Target, a DUF3310 domain-containing protein: MSEYICHCGHPGLGCRCTFPITDEAPPPHNCGGSNCDGLVWPRPKPDMVNHPPHYSAQPGIPFECIEITRNMTFCAGNAVKYLWRSDFKNGRQDIEKAQWYLDDALRHADPIFLRMDLYVEREVERKLDVVAQAQTNPHRQWFFIAIRDRHLEAAIECVRNLLIT

Starting design, a 65-residue minibinder: SVEERLKEFLKENEDKLDKYIKERIERYLKFIKGFKFKNEKHREAQERIMESLFSALKREFKEKQ

Here is the predicted structure of the unmutated complex.
């Protein structure tokens, strides 16, 4: 009997994916389960019909901010949200809010991310890379890379650099 | 320069680096090359960020040995 792990979060719901147990992250996959879309899916889908996310995808980014921040702790997630939003609304005020949240996360030694399956973790990292590559401001690029690399102090420095303008 | 030191680190440890650390280094090098700065303060700020990220990456590599 083959040993396998379902990574879509809904074993027994039509999922037939199997992967060997290794230290390496498995590739993205489509397992044919009702809740799979080629990614590990540990959470409910957002409500796109009744309340579209205020922080819709930036140009050249084919996903919404919530797809990253849903996997983040409260303060770190809010910081990403405000950096994302700052291009579309109250730019400096939003960056200052991001700074406050990051400082609070540092003061309380908060992790940047919630606990994630390896598949989800790799997808969140990939999405952060896409976001970083889409930025034209280098401090914004490095901010999203610092978040990806779980380097809270570097992320704080990036936000400070955005405010120095 | 941090860029030169990243390249040396990649070269010196090529056989020991896992693919995720290699990809991270290559991404850092790509971002360093891809942007011109408005002023000296922005250039200095990037250097500090790069030093911090490089230091953290080196600690992670050492812990995996």
């Amino acid at each position: 009997m083959s040993e396998y792990i379902c990574h879509c979060g809904h074993p027994g719901l039509g999922c037939r994916c199997t992967f060997p147990i290794t230290d390496e992250a498995p590739p993205p996959h489509n397992c044919g389960g009702s809740n799979c879309d080629g990614l590990v899916w540990p959470r409910p889908k957002p409500d796109m019909v009744n309340h579209p996310p205020h922080y819709s995808a930036q140009p050249g980014i084919p996903f919404e901010c919530i797809e990253i921040t849903r996997n983040m702790t409260f303060c770190a997630g809010n910081a990403v949200k405000y950096l994302w939003r700052s291009d579309f609304k109250n730019g400096r005020q939003d960056i200052e809010k991001a700074q406050w949240y990051l400082d609070d996360a540092l003061r309380h030694a908060d992790p940047i991310f919630l606990r994630m399956d390896l598949y989800v973790e790799r997808e969140v990292e990939r999405k952060l890379d896409v976001v970083a590559q889409a930025q034209t401001n280098p401090h914004r690029q490095w901010f999203f890379i610092a978040i990806r690399d779980r380097h809270l102090e570097a992320a704080i420095e990036c936000v400070r650099n955005l405010l120095i303008t | 320069s941090v860029e030169e030191r990243l390249k040396e680190f990649l070269k010196e440890n090529e056989d020991k680096l896992d693919k995720y650390i290699k990809e991270r280094i290559e991404r850092y090098l790509k971002f360093i090359k891809g942007f011109k700065f408005k002023n000296e303060k922005h250039r200095e700020a990037q250097e500090r960020i790069m030093e911090s990220l490089f230091s953290a990456l080196k600690r992670e590599f050492k812990e995996k040995q």

The site was a largely helical surface of the target. Trp142, Ile145, Ala146 and Ala154 formed a nonpolar patch, bordered by Pro138, His151 and the charged side chains of Asp129, Arg148, Asp149 and Glu157. The binder covered it with helices 2 and 3 and the loop between them.

All structures and binding outcomes described here were computed, and none was measured. Each candidate was made from the best design so far, called the reference, and compared with it.

## Candidate 1: R24D

Arg24, on binder helix 2, formed a salt bridge with target Asp149 but also lay near the positive charge of target Arg148. Changing it to aspartate was predicted to be deleterious. No reliable pose emerged, though a likely cause was that charge reversal turned the attraction to Asp149 into repulsion.

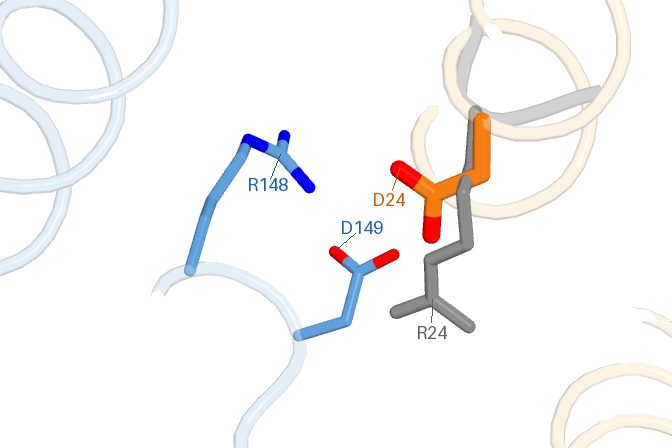
R24D laid onto the reference pose, with the old side chain in gray, the new one in orange, and target Arg148 and Asp149 in blue. These views use one predicted model apiece and draw its polar contacts as dashes; the text goes by what most predictions agree on, which may be fewer bonds.

## Candidate 2: F31S

Serine replaced Phe31, whose ring projected from binder helix 2 against target Ala132, Gln133, Gln141, Trp142 and Ile145. This candidate was expected to be a weaker binder, and its position on the target was uncertain. A small polar side chain probably could not cover the broad surface that the ring had buried.

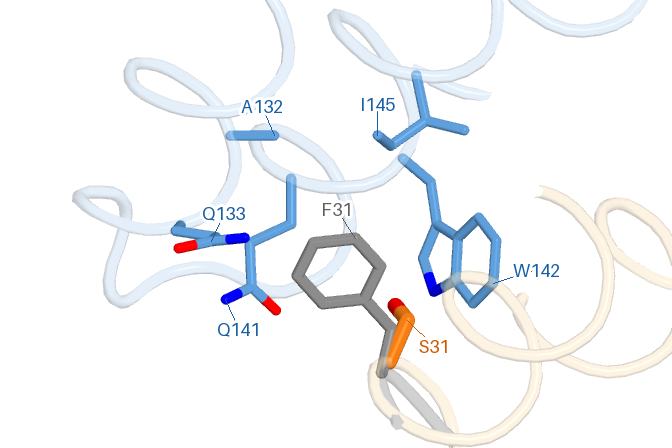
F31S laid onto the reference pose, with target Ala132, Gln133, Gln141, Trp142 and Ile145.

## Candidate 3: R24Q

Binder Arg24, the partner of target Asp149, became glutamine, which is polar but uncharged. The prediction was again deleterious, with no dependable pose. Any relief from removing a positive charge near target Arg148 apparently failed to make up for the salt bridge.

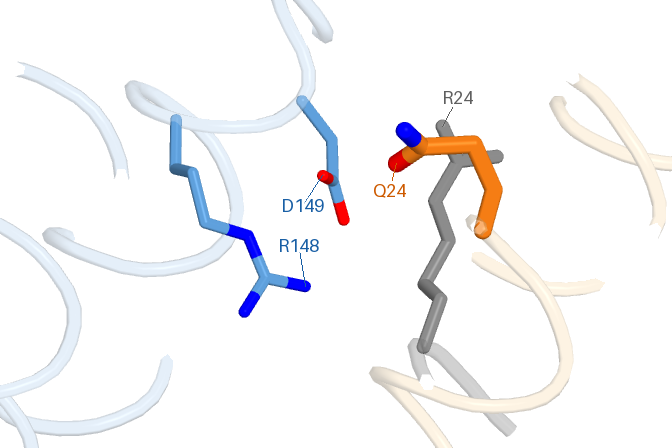
R24Q beside target Arg148 and Asp149.

## Candidate 4: Y28K

Tyr28 on binder helix 2 rested against target Trp142 and Ile145 and hydrogen-bonded to Asp149. With lysine there, the design was expected to be a weaker binder. It could not be placed with confidence. Lysine might in principle pair with Asp149, but its flexible chain was presumably a poor replacement for a flat ring on the nonpolar patch.

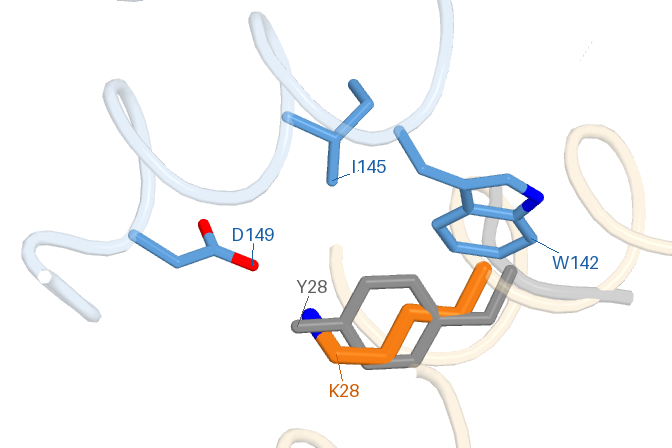
Y28K superimposed on the reference pose, with target Trp142, Ile145 and Asp149.

## Candidate 5: L53K

On binder helix 3, Leu53 sat among target Trp142, Ala146, His151 and Ala154. Substituting lysine was predicted to be deleterious and left the binding mode unresolved. Burying a charge means stripping away its water, a cost that these mostly nonpolar surroundings probably could not repay.

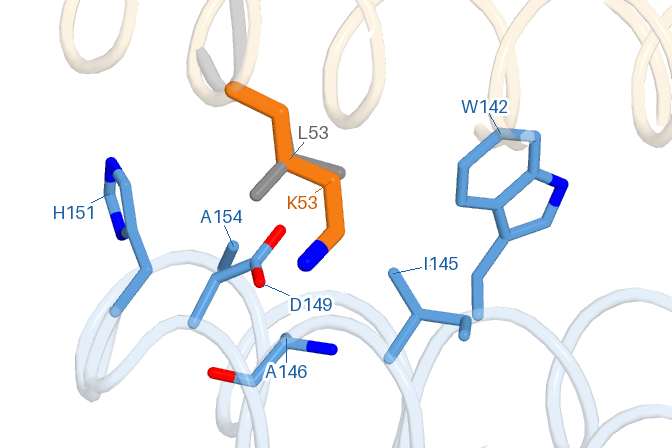
L53K laid onto the reference pose, with target residues including Trp142, Ala146, His151 and Ala154.

## Candidate 6: L53R

Arginine was next to take the place of binder Leu53, in the same hollow between target Trp142 and His151. It too was expected to give a weaker binder, so the starting design remained the reference. There was no trustworthy pose to inspect, but both the charge and the bulk of arginine may have suited the space poorly.

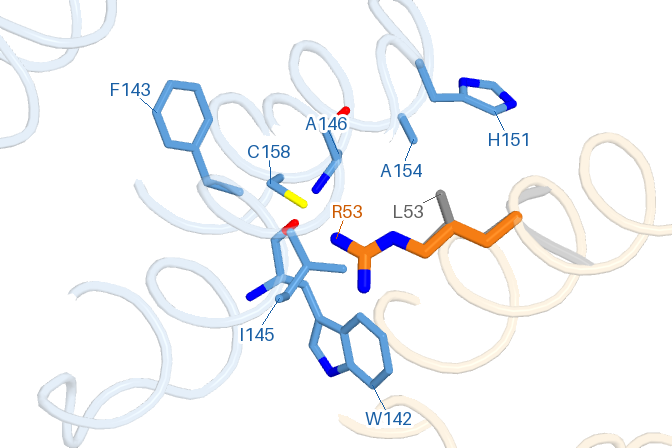
L53R superimposed on the reference pose, near target Trp142, Phe143, Ala146, His151 and Ala154.

## Candidate 7: M50A

Met50 on binder helix 3, which leaned on target Trp142, was cut back to alanine. The substitution was predicted to be beneficial, and this candidate became the reference.

Ala50 still touched Trp142. Elsewhere, binder Arg27 gained contact with target Arg148, while binder Phe35 lost contact with target Thr136. Methionine may have been more than the space beside the tryptophan comfortably held. Alanine also favors a helix and has no flexible chain to immobilize on binding.

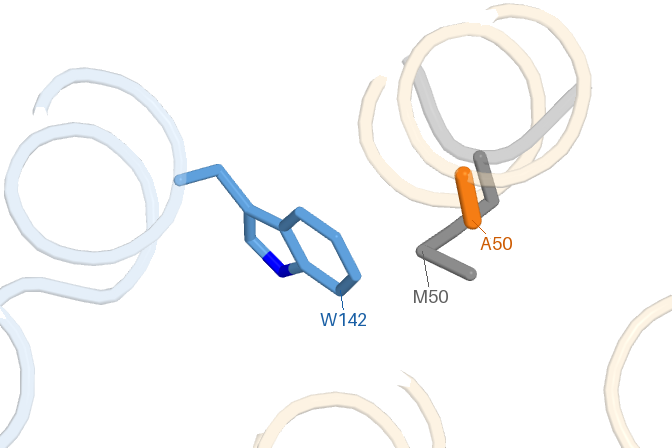
M50A next to target Trp142.

## Candidate 8: Q46H

In the new reference, binder Gln46 lay against target Trp142, one helical turn from Ala50. Histidine at this position was predicted to be strongly deleterious. The complex was too uncertain to interpret, although a rigid ring might have fitted badly where glutamine could bend.

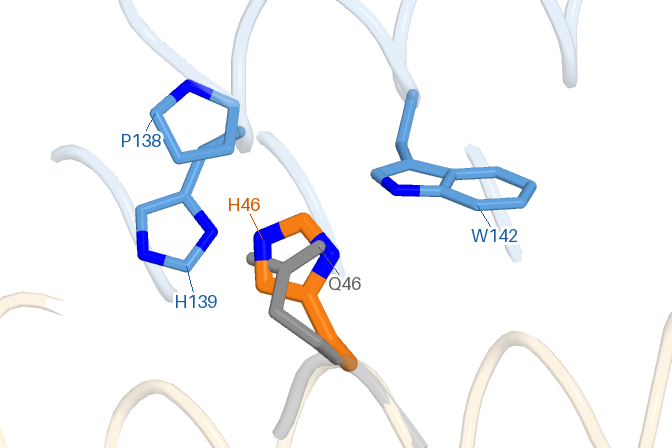
Q46H laid onto the reference pose, with target Pro138, His139 and Trp142.

## Candidate 9: A50F

Phenylalanine replaced binder Ala50, in direct contact with target Trp142. The result was expected to be a much weaker binder and had no well-defined pose. Aromatic rings can stack favorably, but here there was probably too little room, consistent with alanine also having been preferred to methionine.

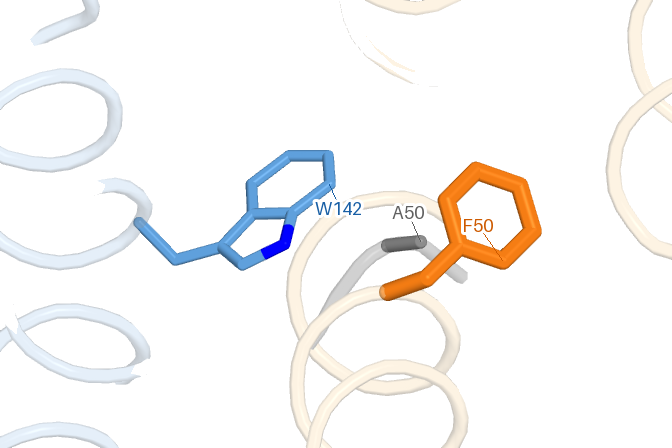
A50F next to target Trp142.

## Candidate 10: Q46F

Binder Gln46, another neighbor of target Trp142, was changed to phenylalanine. This was predicted to be highly deleterious, and no convincing complex was obtained. Taken with the histidine result, it suggested that position 46 had trouble accommodating a ring, whether polar or nonpolar.

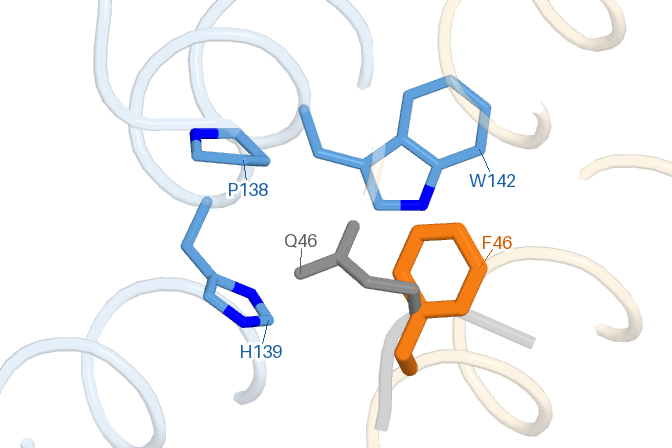
Q46F with target Pro138, His139 and Trp142.

## Candidate 11: L53V

Valine shortened binder Leu53 while keeping a hydrocarbon opposite its target contacts, Trp142, Ala146, His151 and Ala154. A much weaker binder was expected, with no secure placement on the target. Nonpolar character alone therefore seemed insufficient. Valine branches close to the backbone, so it may have fallen short of the target surface and been less comfortable in the helix.

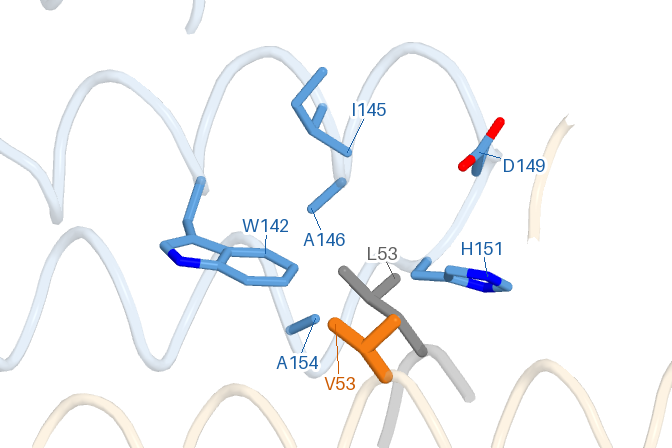
L53V among target residues including Trp142, Ala146, His151 and Ala154.

## Candidate 12: R24K

Lysine preserved the positive charge of binder Arg24, which touched target Asp149 and formed a salt bridge with it. The substitution was predicted to be strongly deleterious. Without a reliable pose, contacts could not explain so large an effect. Since aspartate and glutamine had also lost out, the position probably depended on the reach and hydrogen-bonding geometry of arginine's guanidinium group.

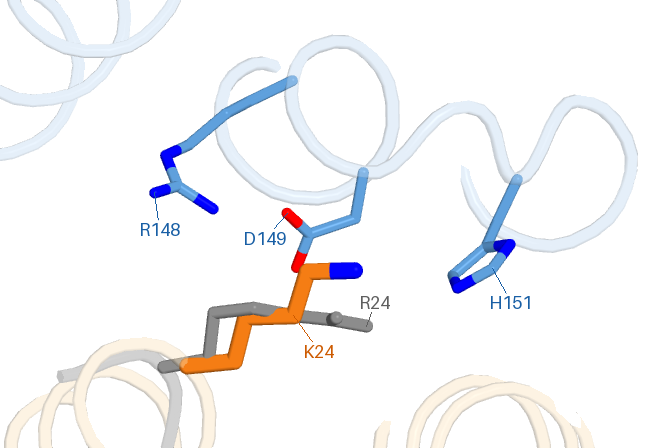
R24K with target Arg148, Asp149 and His151.

## Candidate 13: F31D

Binder Phe31, spanning target Ala132, Gln133, Gln141, Trp142 and Ile145, became aspartate. This candidate was expected to be a weaker binder than the reference.

Asp31 kept contact with Trp142 and Ile145 but no longer reached the others. In the binder loop, Phe35 gained contact with target Asn137, and Phe37 with target Pro138. Those gains apparently did not offset losing the ring and setting a carboxylate against nonpolar side chains.

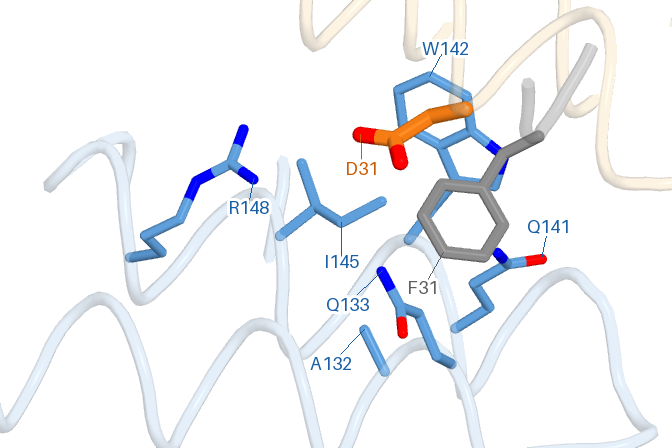
F31D with target Ala132, Gln133, Gln141, Trp142, Ile145 and Arg148.

## Candidate 14: I49A

Ile49 on binder helix 3 nestled against target Trp142, Glu157 and Cys158. Trimming it to alanine was predicted to be severely deleterious and left the pose in doubt. Unlike the adjacent methionine of the starting design, this side chain seemed to supply useful bulk, and removing it probably opened a gap.

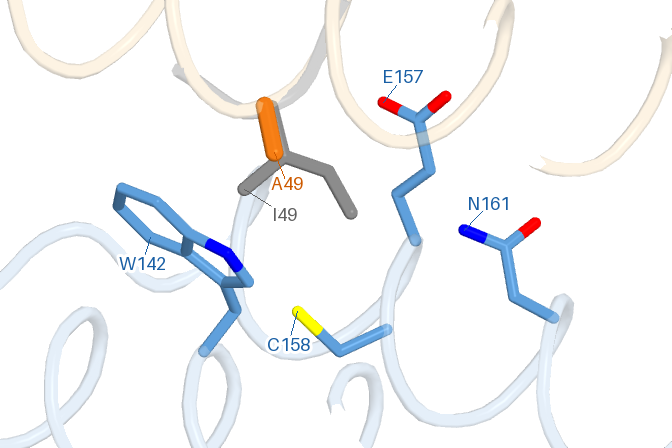
I49A laid onto the reference pose, with target Trp142, Glu157, Cys158 and Asn161.

## Candidate 15: S52M

Methionine replaced Ser52 on binder helix 3, which in the reference only grazed target Ala154. The candidate was expected to be a much stronger binder and became the reference, now carrying M50A/S52M.

Met52 lay against target His151, Glu153 and Ala154, with a backbone hydrogen bond to His151. The longer side chain probably buried surface that serine had left uncovered. Binder Arg27 also lost its contact with the like-charged target Arg148, which may have contributed.

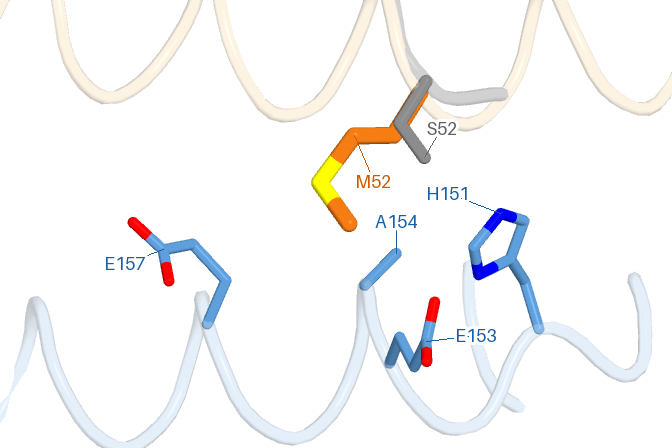
S52M with target His151, Glu153, Ala154 and Glu157.

## Candidate 16: R48K

Arg48 on binder helix 3 formed a salt bridge with target Glu157, close to the like charge of target Arg160. Exchanging it for lysine was predicted to be roughly neutral, and the substitution was not carried forward.

Lys48 retained the salt bridge and rested against Glu157, while binder Tyr28 gained packing against target Asp149. In contrast to position 24, either positive side chain seemed adequate here.

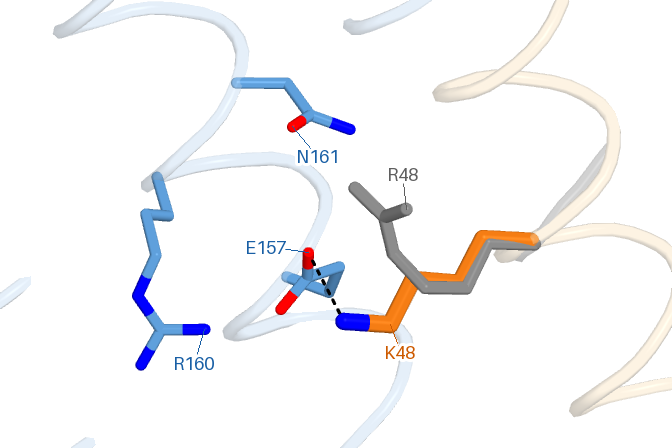
R48K with target Glu157, Arg160 and Asn161.

## Candidate 17: Q46S

Binder Gln46, which in this reference both touched target Trp142 and hydrogen-bonded to it, was shortened to serine. The change was predicted to be beneficial and was kept.

Ser46 preserved the hydrogen bond without the packing. Around it, Trp142 lost contact with binder Phe31 and gained contact with binder Phe35, and binder Tyr28 settled against target Asp149. Binder Arg27 left target Ile145 and again approached Arg148, and binder Lys30 lost a hydrogen bond to target Gln133. These mixed shifts offered no single explanation, but a small polar residue plausibly gave the tryptophan more room, in keeping with the poor predictions for both rings.

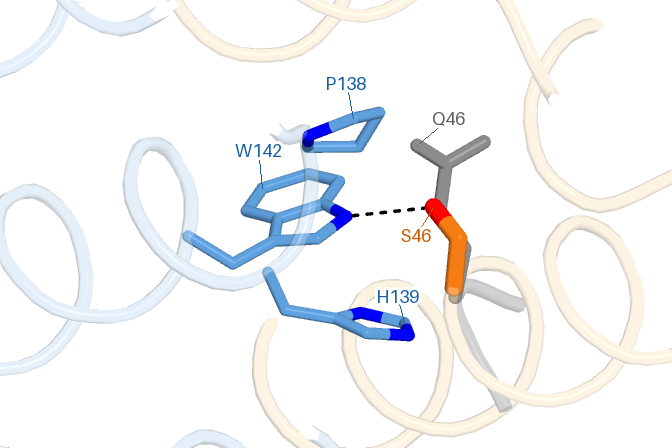
Q46S with target Pro138, His139 and Trp142.

## The resulting design

The best design overall carried Q46S/M50A/S52M. It was expected to be a much stronger binder than the starting design, and its interface was modelled with confidence.

Final sequence: SVEERLKEFLKENEDKLDKYIKERIERYLKFIKGFKFKNEKHREASERIAEMLFSALKREFKEKQ

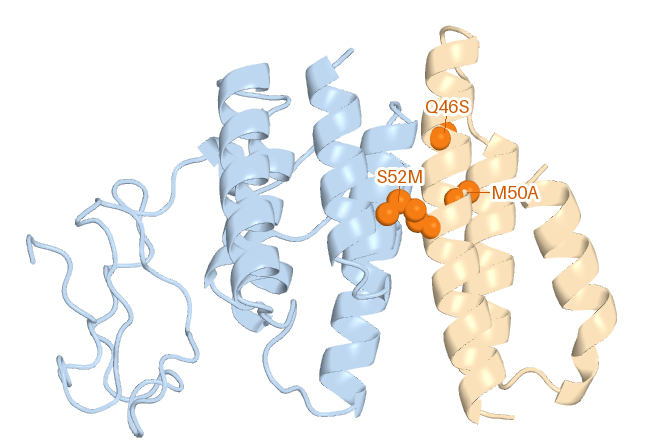
The final complex, with the target in pale blue, the binder in pale orange and the side chains of Q46S/M50A/S52M as orange spheres.

## What the predictions favored

The predictions favored a binder that enclosed target Trp142 and its nonpolar neighbors without crowding them. Binder Tyr28 and Phe31 supplied aromatic surface, while Ile49 and Leu53 supplied aliphatic bulk. Beside the tryptophan, small residues did best: a hydrogen-bonding serine at 46 and alanine at 50. Position 52 rewarded the length of methionine, which in the final model reached target Glu153, Ala154 and Glu157. At the polar edge, arginine was preferred at binder position 24, opposite target Asp149, whereas position 48 accepted either arginine or lysine.

The binder changes to avoid, by the same predictions, were rings at 46 or 50, charged residues at 28, 31 or 53, smaller side chains at 31, 49 or 53, and replacement of Arg24, even by lysine.